# Antibody side chains against an Arcanobacterium thioredoxin domain-containing protein

The target is a thioredoxin domain-containing protein from Arcanobacterium, possibly a single domain of it.

Target sequence: MNVADSEITLRFYFASWSLPSKQMRHIFDEVALDLDRHVKNVPELSGTPLRVLVVDVDQEPAPVETHGITKVPTIQLSTNSQDLITLIGARPKLALRSDLITALEIHSNKARVTKE

Starting antibody Fv, each chain numbered sequentially: VH: EVQLLESGGGLVQPGGSLRLSCAASGFTFSKYYMMWVRQAPGKGLEWVSSINRSGRFTFYADTVKGRFTISRDNSKNTLYLQMNSLRAEDTAVYYCARMDVSGSPYLDYWGQGTLVTVSS VL: QSALTQPASVSGSPGQSITISCTGTSSDGVDMNSISWYQQHPGKAPKLMIYDVSKRASGVSNRFSGSKSGNTASLTISGLQAEDEADYYCSSPNLNDERVFGTGTKVTVL

Here is the predicted structure of the unmutated complex.
């Protein structure tokens, strides 16, 4: 297994000048906790750290440039080698959680097949 | 002292184009968000477009989306508004404004404005 | 129709206090906690007076004060003076990343 693909990073991009991105923050925080619990309960991912980052697009230009972010709010789930999902715009908690969990489950199925 | 000076306004036919400029001085231009706000004769203020410090994030009112492009050149301390496919309802004084985001966004300095007249 | 509604005009005599209202609608998603107020004299650019509902901009007289109750922000001018005669606009962001300006209020000093 490639060590570079063993870490999963969840990023939330926001801006102080963007009302929808500021209001999305508490939804993101709740879903991030749900996602962390989900990762710990999936056998293929149980040893994989979930890294959660909150990025102010004006204070932290490097990740914004590296990941091609041009809109806020944006939520991105990735490994070191691939983007699992990018979600642009504010959305309800259940929709956000569903999309992120689905992306993780697709990824964990690929990880299981690769080990076999 | 903070100064913002708009230029590039004038008389143009419908369907035509103009580029507005806003020359900034007296502050570190690259650290500030910028905005265009317009005011038709005898009317109120209308937000047109905004741009963040780097120019990477841009926003437009629905009335101008697809026709206007905001940009900036931080090396020249200049904000731009490219206006294409101009219509009679675009006739207004166009103001350049500096946006402070220490807290909720507000416009702490404004230029004197430049008049755009769209007339057949 | 603007998402922030102001009375078209307000008048008062020198020395009086006047209040200008700025009312958002719940369907527009305007952030009433982020209201700022701008003064505009005829032929001049707008000038920031109040930000974050109640904070005075640098150099603005303490005769100007801002407040909010529910969906209505208010600008109060106490000790009304001739130079206060101008147009006044409230403004705030909305949930669509737009900047909204109020409909504007002409203040007349009698």
């Amino acid at each position: 297994m490639n060590v570079a693909d063993s870490e999963i990073t969840l990023r939330f991009y926001f801006a102080s000048w963007s009302l929808p991105s500021k209001q999305m923050r508490h939804i993101f925080d709740e879903v991030a906790l749900d996602l962390d619990r989900h990762v710990k309960n999936v056998p293929e991912l149980s040893g994989t750290p979930l890294r959660v980052l909150v990025v102010d697009v004006d204070q932290e230009p490097a990740p914004v440039e590296t990941h091609g972010i041009t809109k806020v709010p944006t939520i991105q789930l990735s490994t070191n080698s691939q983007d699992l999902i990018t979600l642009i715009g504010a959305r309800p908690k259940l929709a956000l959680r569903s999309d992120l969990i689905t992306a993780l489950e697709i990824h964990s199925n690929k990880a299981r097949v690769t080990k076999e | 002292e903070v100064q913002l000076l708009e230029s590039g306004g004038g008389l143009v036919q419908p369907g035509g184009s103009l580029r507005l400029s806003c020359a900034a001085s007296g502050f570190t231009f690259s650290k500030y968000y910028m905005m265009w706000v317009r005011q038709a004769p005898g009317k109120g203020l209308e937000w047109v477009s905004s741009i963040n410090r780097s120019g990477r994030f841009t926003f437009y009112a629905d009335t101008v989306k697809g026709r206007f492009t905001i940009s900036r050149d931080n090396s020249k301390n200049t904000l731009y508004l490219q206006m294409n496919s101009l219509r009679a309802e675009d006739t207004a004084v166009y103001y350049c404004a500096r946006m402070d985001v220490s807290g909720s966004p507000y416009l702490d300095y404004w230029g004197q404005g430049t008049l755009v007249t769209v007339s057949s | 129709q603007s998402a922030l509604t102001q009375p078209a005009s307000v008048s008062g005599s020198p020395g009086q206090s006047i209040t200008i209202s700025c009312t958002g609608t719940s369907s527009d998603g305007v952030d009433m906690n982020s209201i700022s107020w701008y003064q505009q004299h005829p032929g001049k650019a707008p000038k920031l007076m109040i930000y974050d509902v109640s904070k005075r901009a640098s150099g603005v007289s303490n005769r100007f004060s801002g407040s909010k109750s529910g969906n209505t922000a208010s600008l109060t001018i106490s000790g009304l003076q001739a130079e206060d005669e101008a147009d006044y606009y409230c403004s705030s962001p909305n949930l669509n990343d737009e900047r909204v300006f109020g409909t504007g209020t002409k203040v007349t000093v009698l």

All structures and effects on binding described here come from computation, not from experiment.

## Around the target's L19 and W17

What does L:D31W do? This light-chain CDR-L1 aspartate lies against the target's L19. (Binder residues carry L: or H: for light or heavy chain; target residues have no prefix.)

Prediction: The variant ranks worse than the starting design. Tryptophan only grazes L19, so its bulky ring may be unable to settle against this helical residue, although both are hydrophobic.

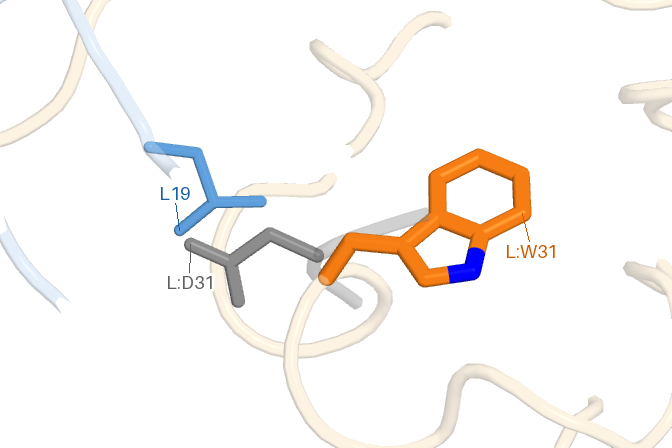
L:D31W beside L19, with the old side chain in gray, the new one in orange and the target in blue. Dashes in these pictures mark polar contacts in a single prediction; the discussion ignores those that don't recur across predictions.

How do H:F57Y and L:D97E fare together? H:F57, in CDR-H2, nestles among W17, V57, V64, I69, T70, K71 and V72. L:D97, in CDR-L3, hydrogen-bonds to S18 and touches S18 and P20.

Prediction: The pair is expected to be a far weaker binder, and no reliable pose emerges. A hydroxyl in a largely nonpolar pocket or an overlong acid could be responsible, but the two cannot be separated.

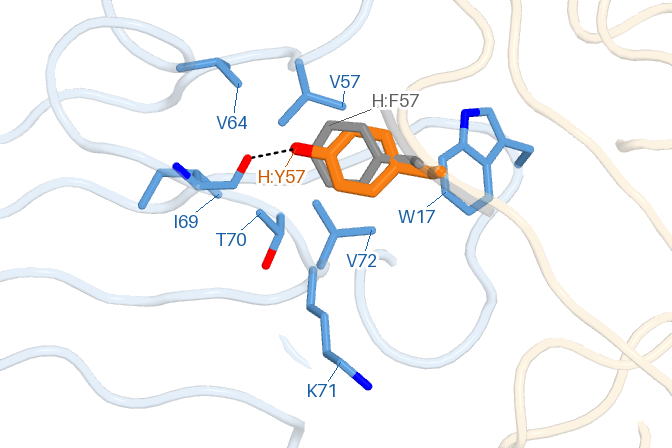
H:F57Y among W17, V57, V64 and I69 through V72.

What follows from H:Y33Q with H:M99L? The CDR-H1 tyrosine contacts and hydrogen-bonds to both W17 and D58, while the CDR-H3 methionine has no consistent target contact.

Prediction: This variant is predicted to bind better and becomes the current lead. H:Q33 keeps both interactions with W17 but leaves D58, which gains a salt bridge to H:R53. H:L99 just brushes W17. Removing tyrosine may free D58 for the arginine, though neither swap can be credited alone.

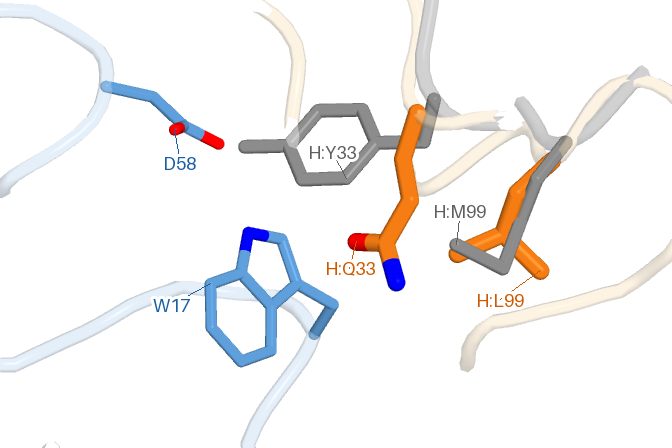
H:Y33Q and H:M99L with W17 and D58.

What about H:F59M plus L:D97F? The CDR-H2 phenylalanine rests on W17, and the aspartate sits at S18 and P20.

Prediction: The variant ranks far worse than the current lead, with no dependable placement on the target. It gives up both an aromatic neighbor of W17 and a hydrogen-bond partner for S18, and either loss could matter.

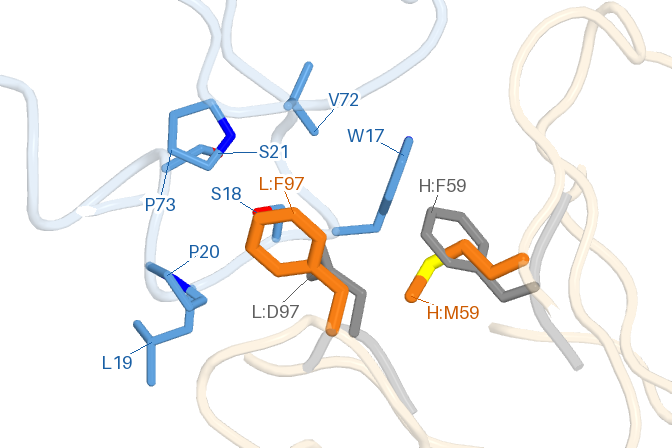
L:D97F and H:F59M with W17 through S21, V72 and P73.

## The pocket between W17 and V72

How does H:F57W alone perform? The phenylalanine spans the pocket from W17 to V64 and the I69–V72 loop.

Prediction: The swap is predicted to weaken binding. Tryptophan keeps the pocket contacts except V64. Elsewhere, H:R56 gains a salt bridge to E65, H:L99 settles against W17, and the H:G103 backbone hydrogen-bonds to K22. However, H:Q33 loses its bond to W17, and L:D97 no longer lies against S18 and P20. The larger ring probably shifts the whole interface, at a net cost.

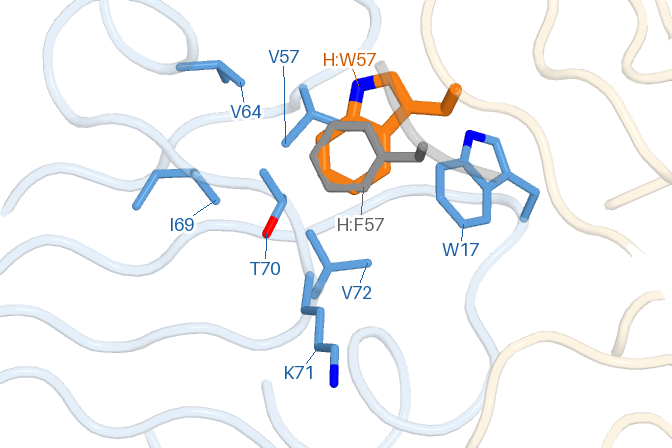
H:F57W with W17, V57, V64 and I69 through V72.

And H:F57L, which puts a branched aliphatic side chain in the same pocket?

Prediction: It ranks worse. Leucine retains V57, T70, K71 and V72 but loses W17, V64 and I69, suggesting that it is too small to span the site.

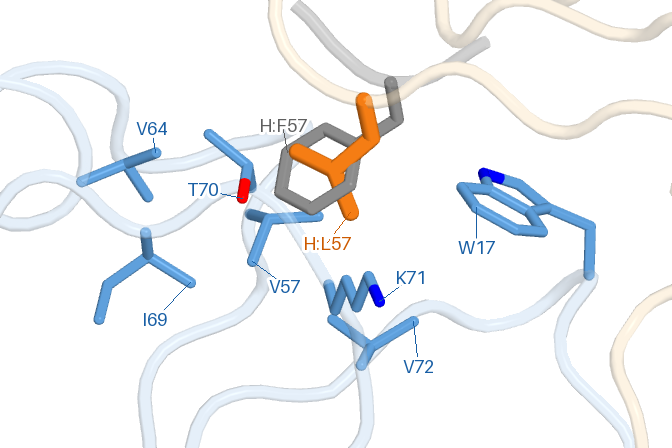
H:F57L with W17, V57, V64 and I69 through V72.

What happens when H:F57M replaces that ring with a flexible chain?

Prediction: The predicted effect is strongly negative. Methionine loses only V64, so the contacts do not explain the size of the drop. Tryptophan, leucine and methionine all miss V64, which suggests that the phenyl ring's shape matters beyond its hydrophobicity.

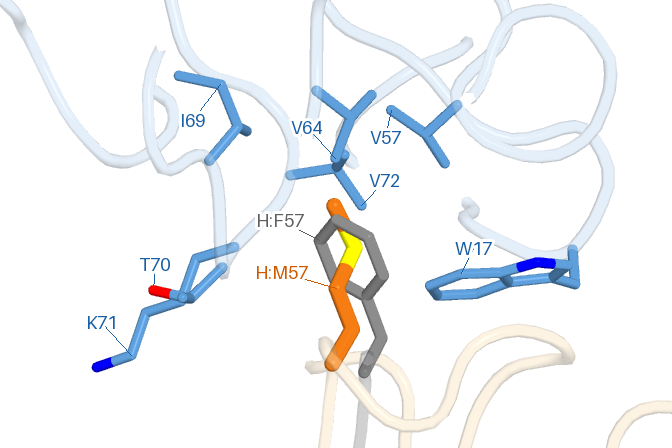
H:F57M with W17, V57, V64 and I69 through V72.

## Beside D58 and W17

What is the effect of H:R53I? In the current lead, this CDR-H2 arginine touches D58 and forms a salt bridge with it.

Prediction: The variant ranks about the same and is not carried forward. Isoleucine still touches D58 without the charge pair. H:Q33 loses its hydrogen bond to W17, while L:D97 gains one to the L19 backbone. The salt bridge appears dispensable, perhaps because water competes for these charges.

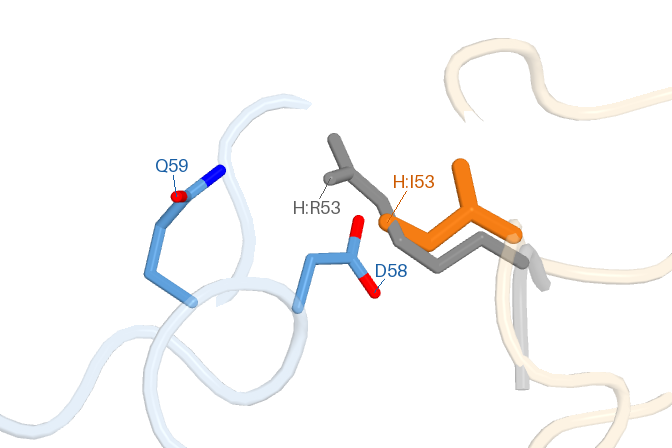
H:R53I beside D58 and Q59.

How does H:Q33F compare? The glutamine lies against W17 and hydrogen-bonds to it.

Prediction: The swap is predicted to strengthen binding, making this the current lead. Phenylalanine stays against W17 without the hydrogen bond, and the H:R53 salt bridge to D58 also disappears. Nonpolar contact with the indole ring seems to be worth more than those polar links.

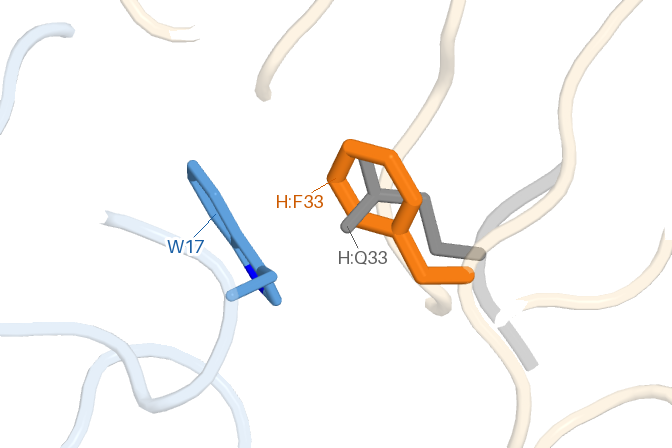
H:Q33F beside W17.

## The CDR loops and their target contacts

What comes of H:T58I with L:S34G? These residues, in CDR-H2 and CDR-L1, make no lasting contact with the target.

Prediction: The pair ranks better, and the current lead now carries both swaps. Neither new residue gains a steady target contact, so contacts do not account for the improvement. Position H:58 lies between H:F57 and H:F59, and glycine allows more backbone freedom, so either swap might help position a loop.

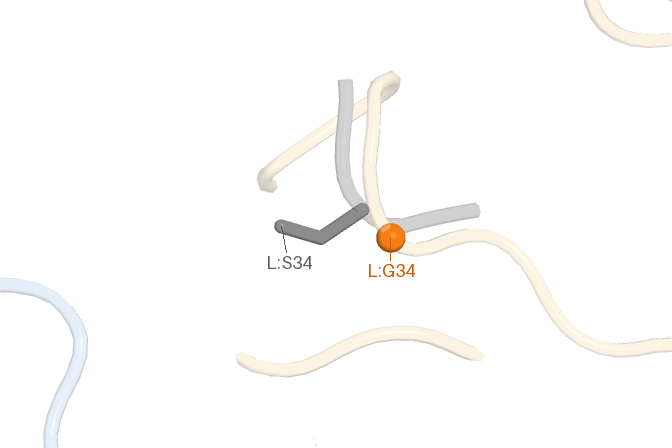
L:S34G, with no target residue near enough to be drawn.

What does H:F33M do, given that the phenylalanine rests on W17?

Prediction: Predicted binding is essentially unchanged, and the current lead keeps phenylalanine. Methionine also lies against W17, so this position appears to favor nonpolar surface without requiring a ring.

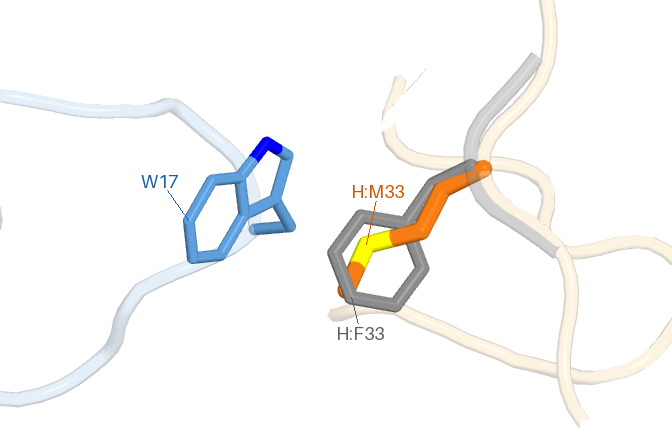
H:F33M beside W17.

## CDR-H2 and the light-chain contacts

How do H:N52A and H:F57L behave together? The CDR-H2 asparagine touches W17 and hydrogen-bonds to D58, while the phenylalanine occupies its pocket.

Prediction: The variant is predicted to bind far worse. Alanine has no stable contact, and leucine misses V64 and I69. H:R56 also loses V64 and its hydrogen bond to the I69 backbone, and H:V101 leaves S16. Leucine alone had a milder effect, hinting that the asparagine matters, but that was on an earlier lead.

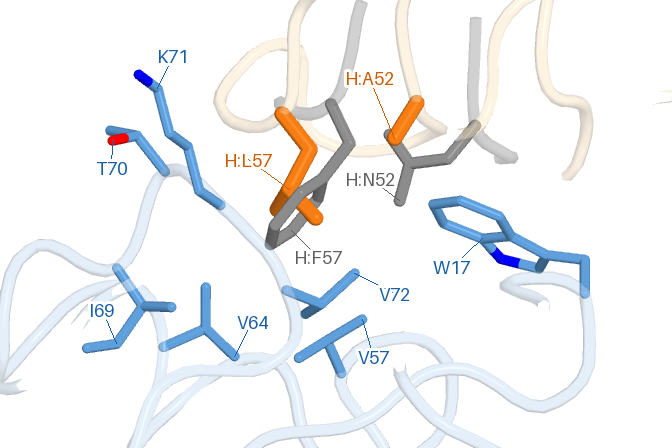
H:F57L and H:N52A with W17, V57, V64 and I69 through V72.

What about H:F57R with L:D97Y? The phenylalanine fills the pocket, and in the current lead the aspartate touches S18 and P20 and hydrogen-bonds to S18 and the L19 backbone.

Prediction: A far weaker binder is expected, and its pose is uncertain. A charge among nonpolar residues and a bulky ring in a small polar site are both plausible causes.

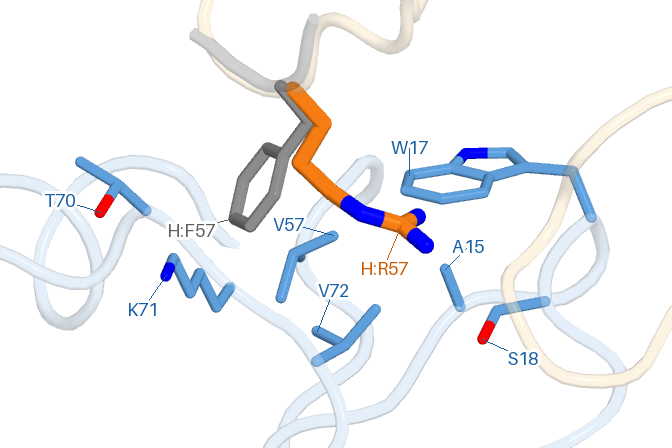
H:F57R, overlaid on the current lead's pose, with A15, W17, S18, V57 and T70 through V72.

How do H:N52K and L:D31M fare? The asparagine links W17 and D58, and the aspartate touches L19.

Prediction: The variant ranks far worse and yields no trustworthy pose. Lysine could in principle pair with D58, but may be too long for the space beside W17. The methionine's share of the effect is unknown.

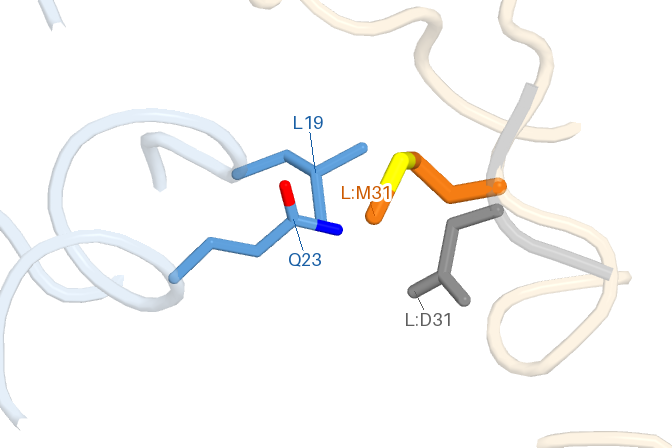
L:D31M, overlaid on the current lead's pose, with L19 and Q23.

What results from H:R53L with L:D97V? The arginine now simply touches D58, while the aspartate sits by P20 and bonds to S18 and the L19 backbone.

Prediction: The predicted effect is negative. Leucine keeps the D58 contact. Valine touches W17, S18 and P20 but cannot make the aspartate's hydrogen bonds. Since isoleucine was tolerated at H:53, those lost bonds are the likelier cause, though this variant does not isolate them.

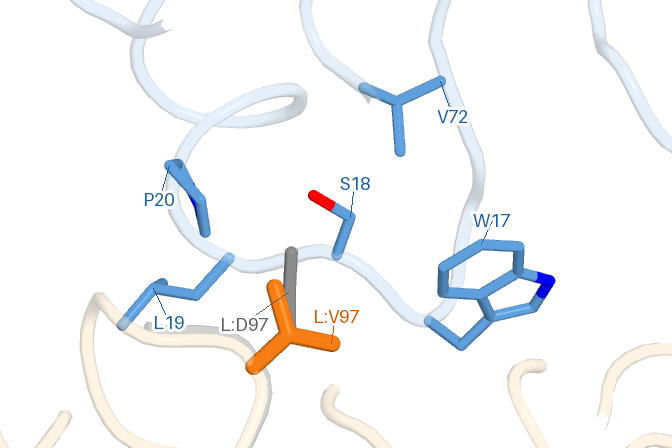
L:D97V with W17 through P20 and V72.

## What this target wants

The best design carries H:Y33F, H:T58I, H:M99L and L:S34G. It ranks far better than the start, and its interface is predicted with confidence.

Final sequence: VH: EVQLLESGGGLVQPGGSLRLSCAASGFTFSKYFMMWVRQAPGKGLEWVSSINRSGRFIFYADTVKGRFTISRDNSKNTLYLQMNSLRAEDTAVYYCARLDVSGSPYLDYWGQGTLVTVSS VL: QSALTQPASVSGSPGQSITISCTGTSSDGVDMNGISWYQQHPGKAPKLMIYDVSKRASGVSNRFSGSKSGNTASLTISGLQAEDEADYYCSSPNLNDERVFGTGTKVTVL

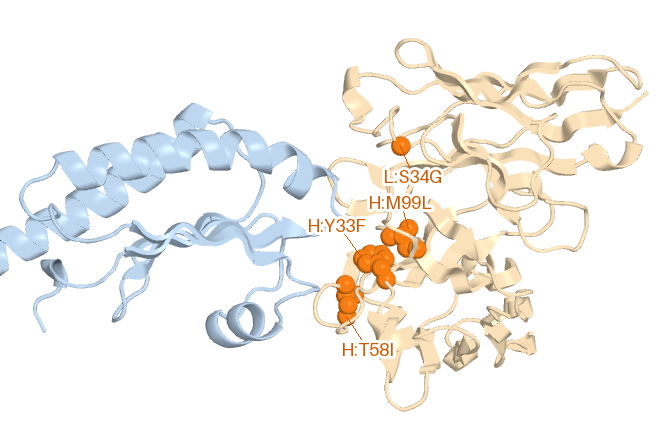
The final complex, with the target in pale blue, the binder in pale orange and the changed side chains as orange spheres.

The predictions favor surrounding W17 with mostly nonpolar side chains: H:F33, H:F59, H:V101 and H:P105, together with H:F57. At H:33, phenylalanine outranks glutamine, and methionine serves about as well as phenylalanine. At H:57 they favor phenylalanine specifically, reaching from W17 to V64 and the I69–V72 loop.

They also favor keeping compact polar residues: H:N52 at D58, and L:D97 at S18 and the L19 backbone, although both were changed only in paired swaps. H:R56 bonds to the I69 backbone and L:L95 covers L19 and P20, but neither was varied. H:53 tolerates isoleucine and appears not to need a salt bridge. Outside the direct contacts, H:I58 and L:G34 are favored as a pair.

The predictions argue against replacing H:F57, placing tryptophan at L:31, and giving up the hydrogen bonds of H:N52 or L:D97.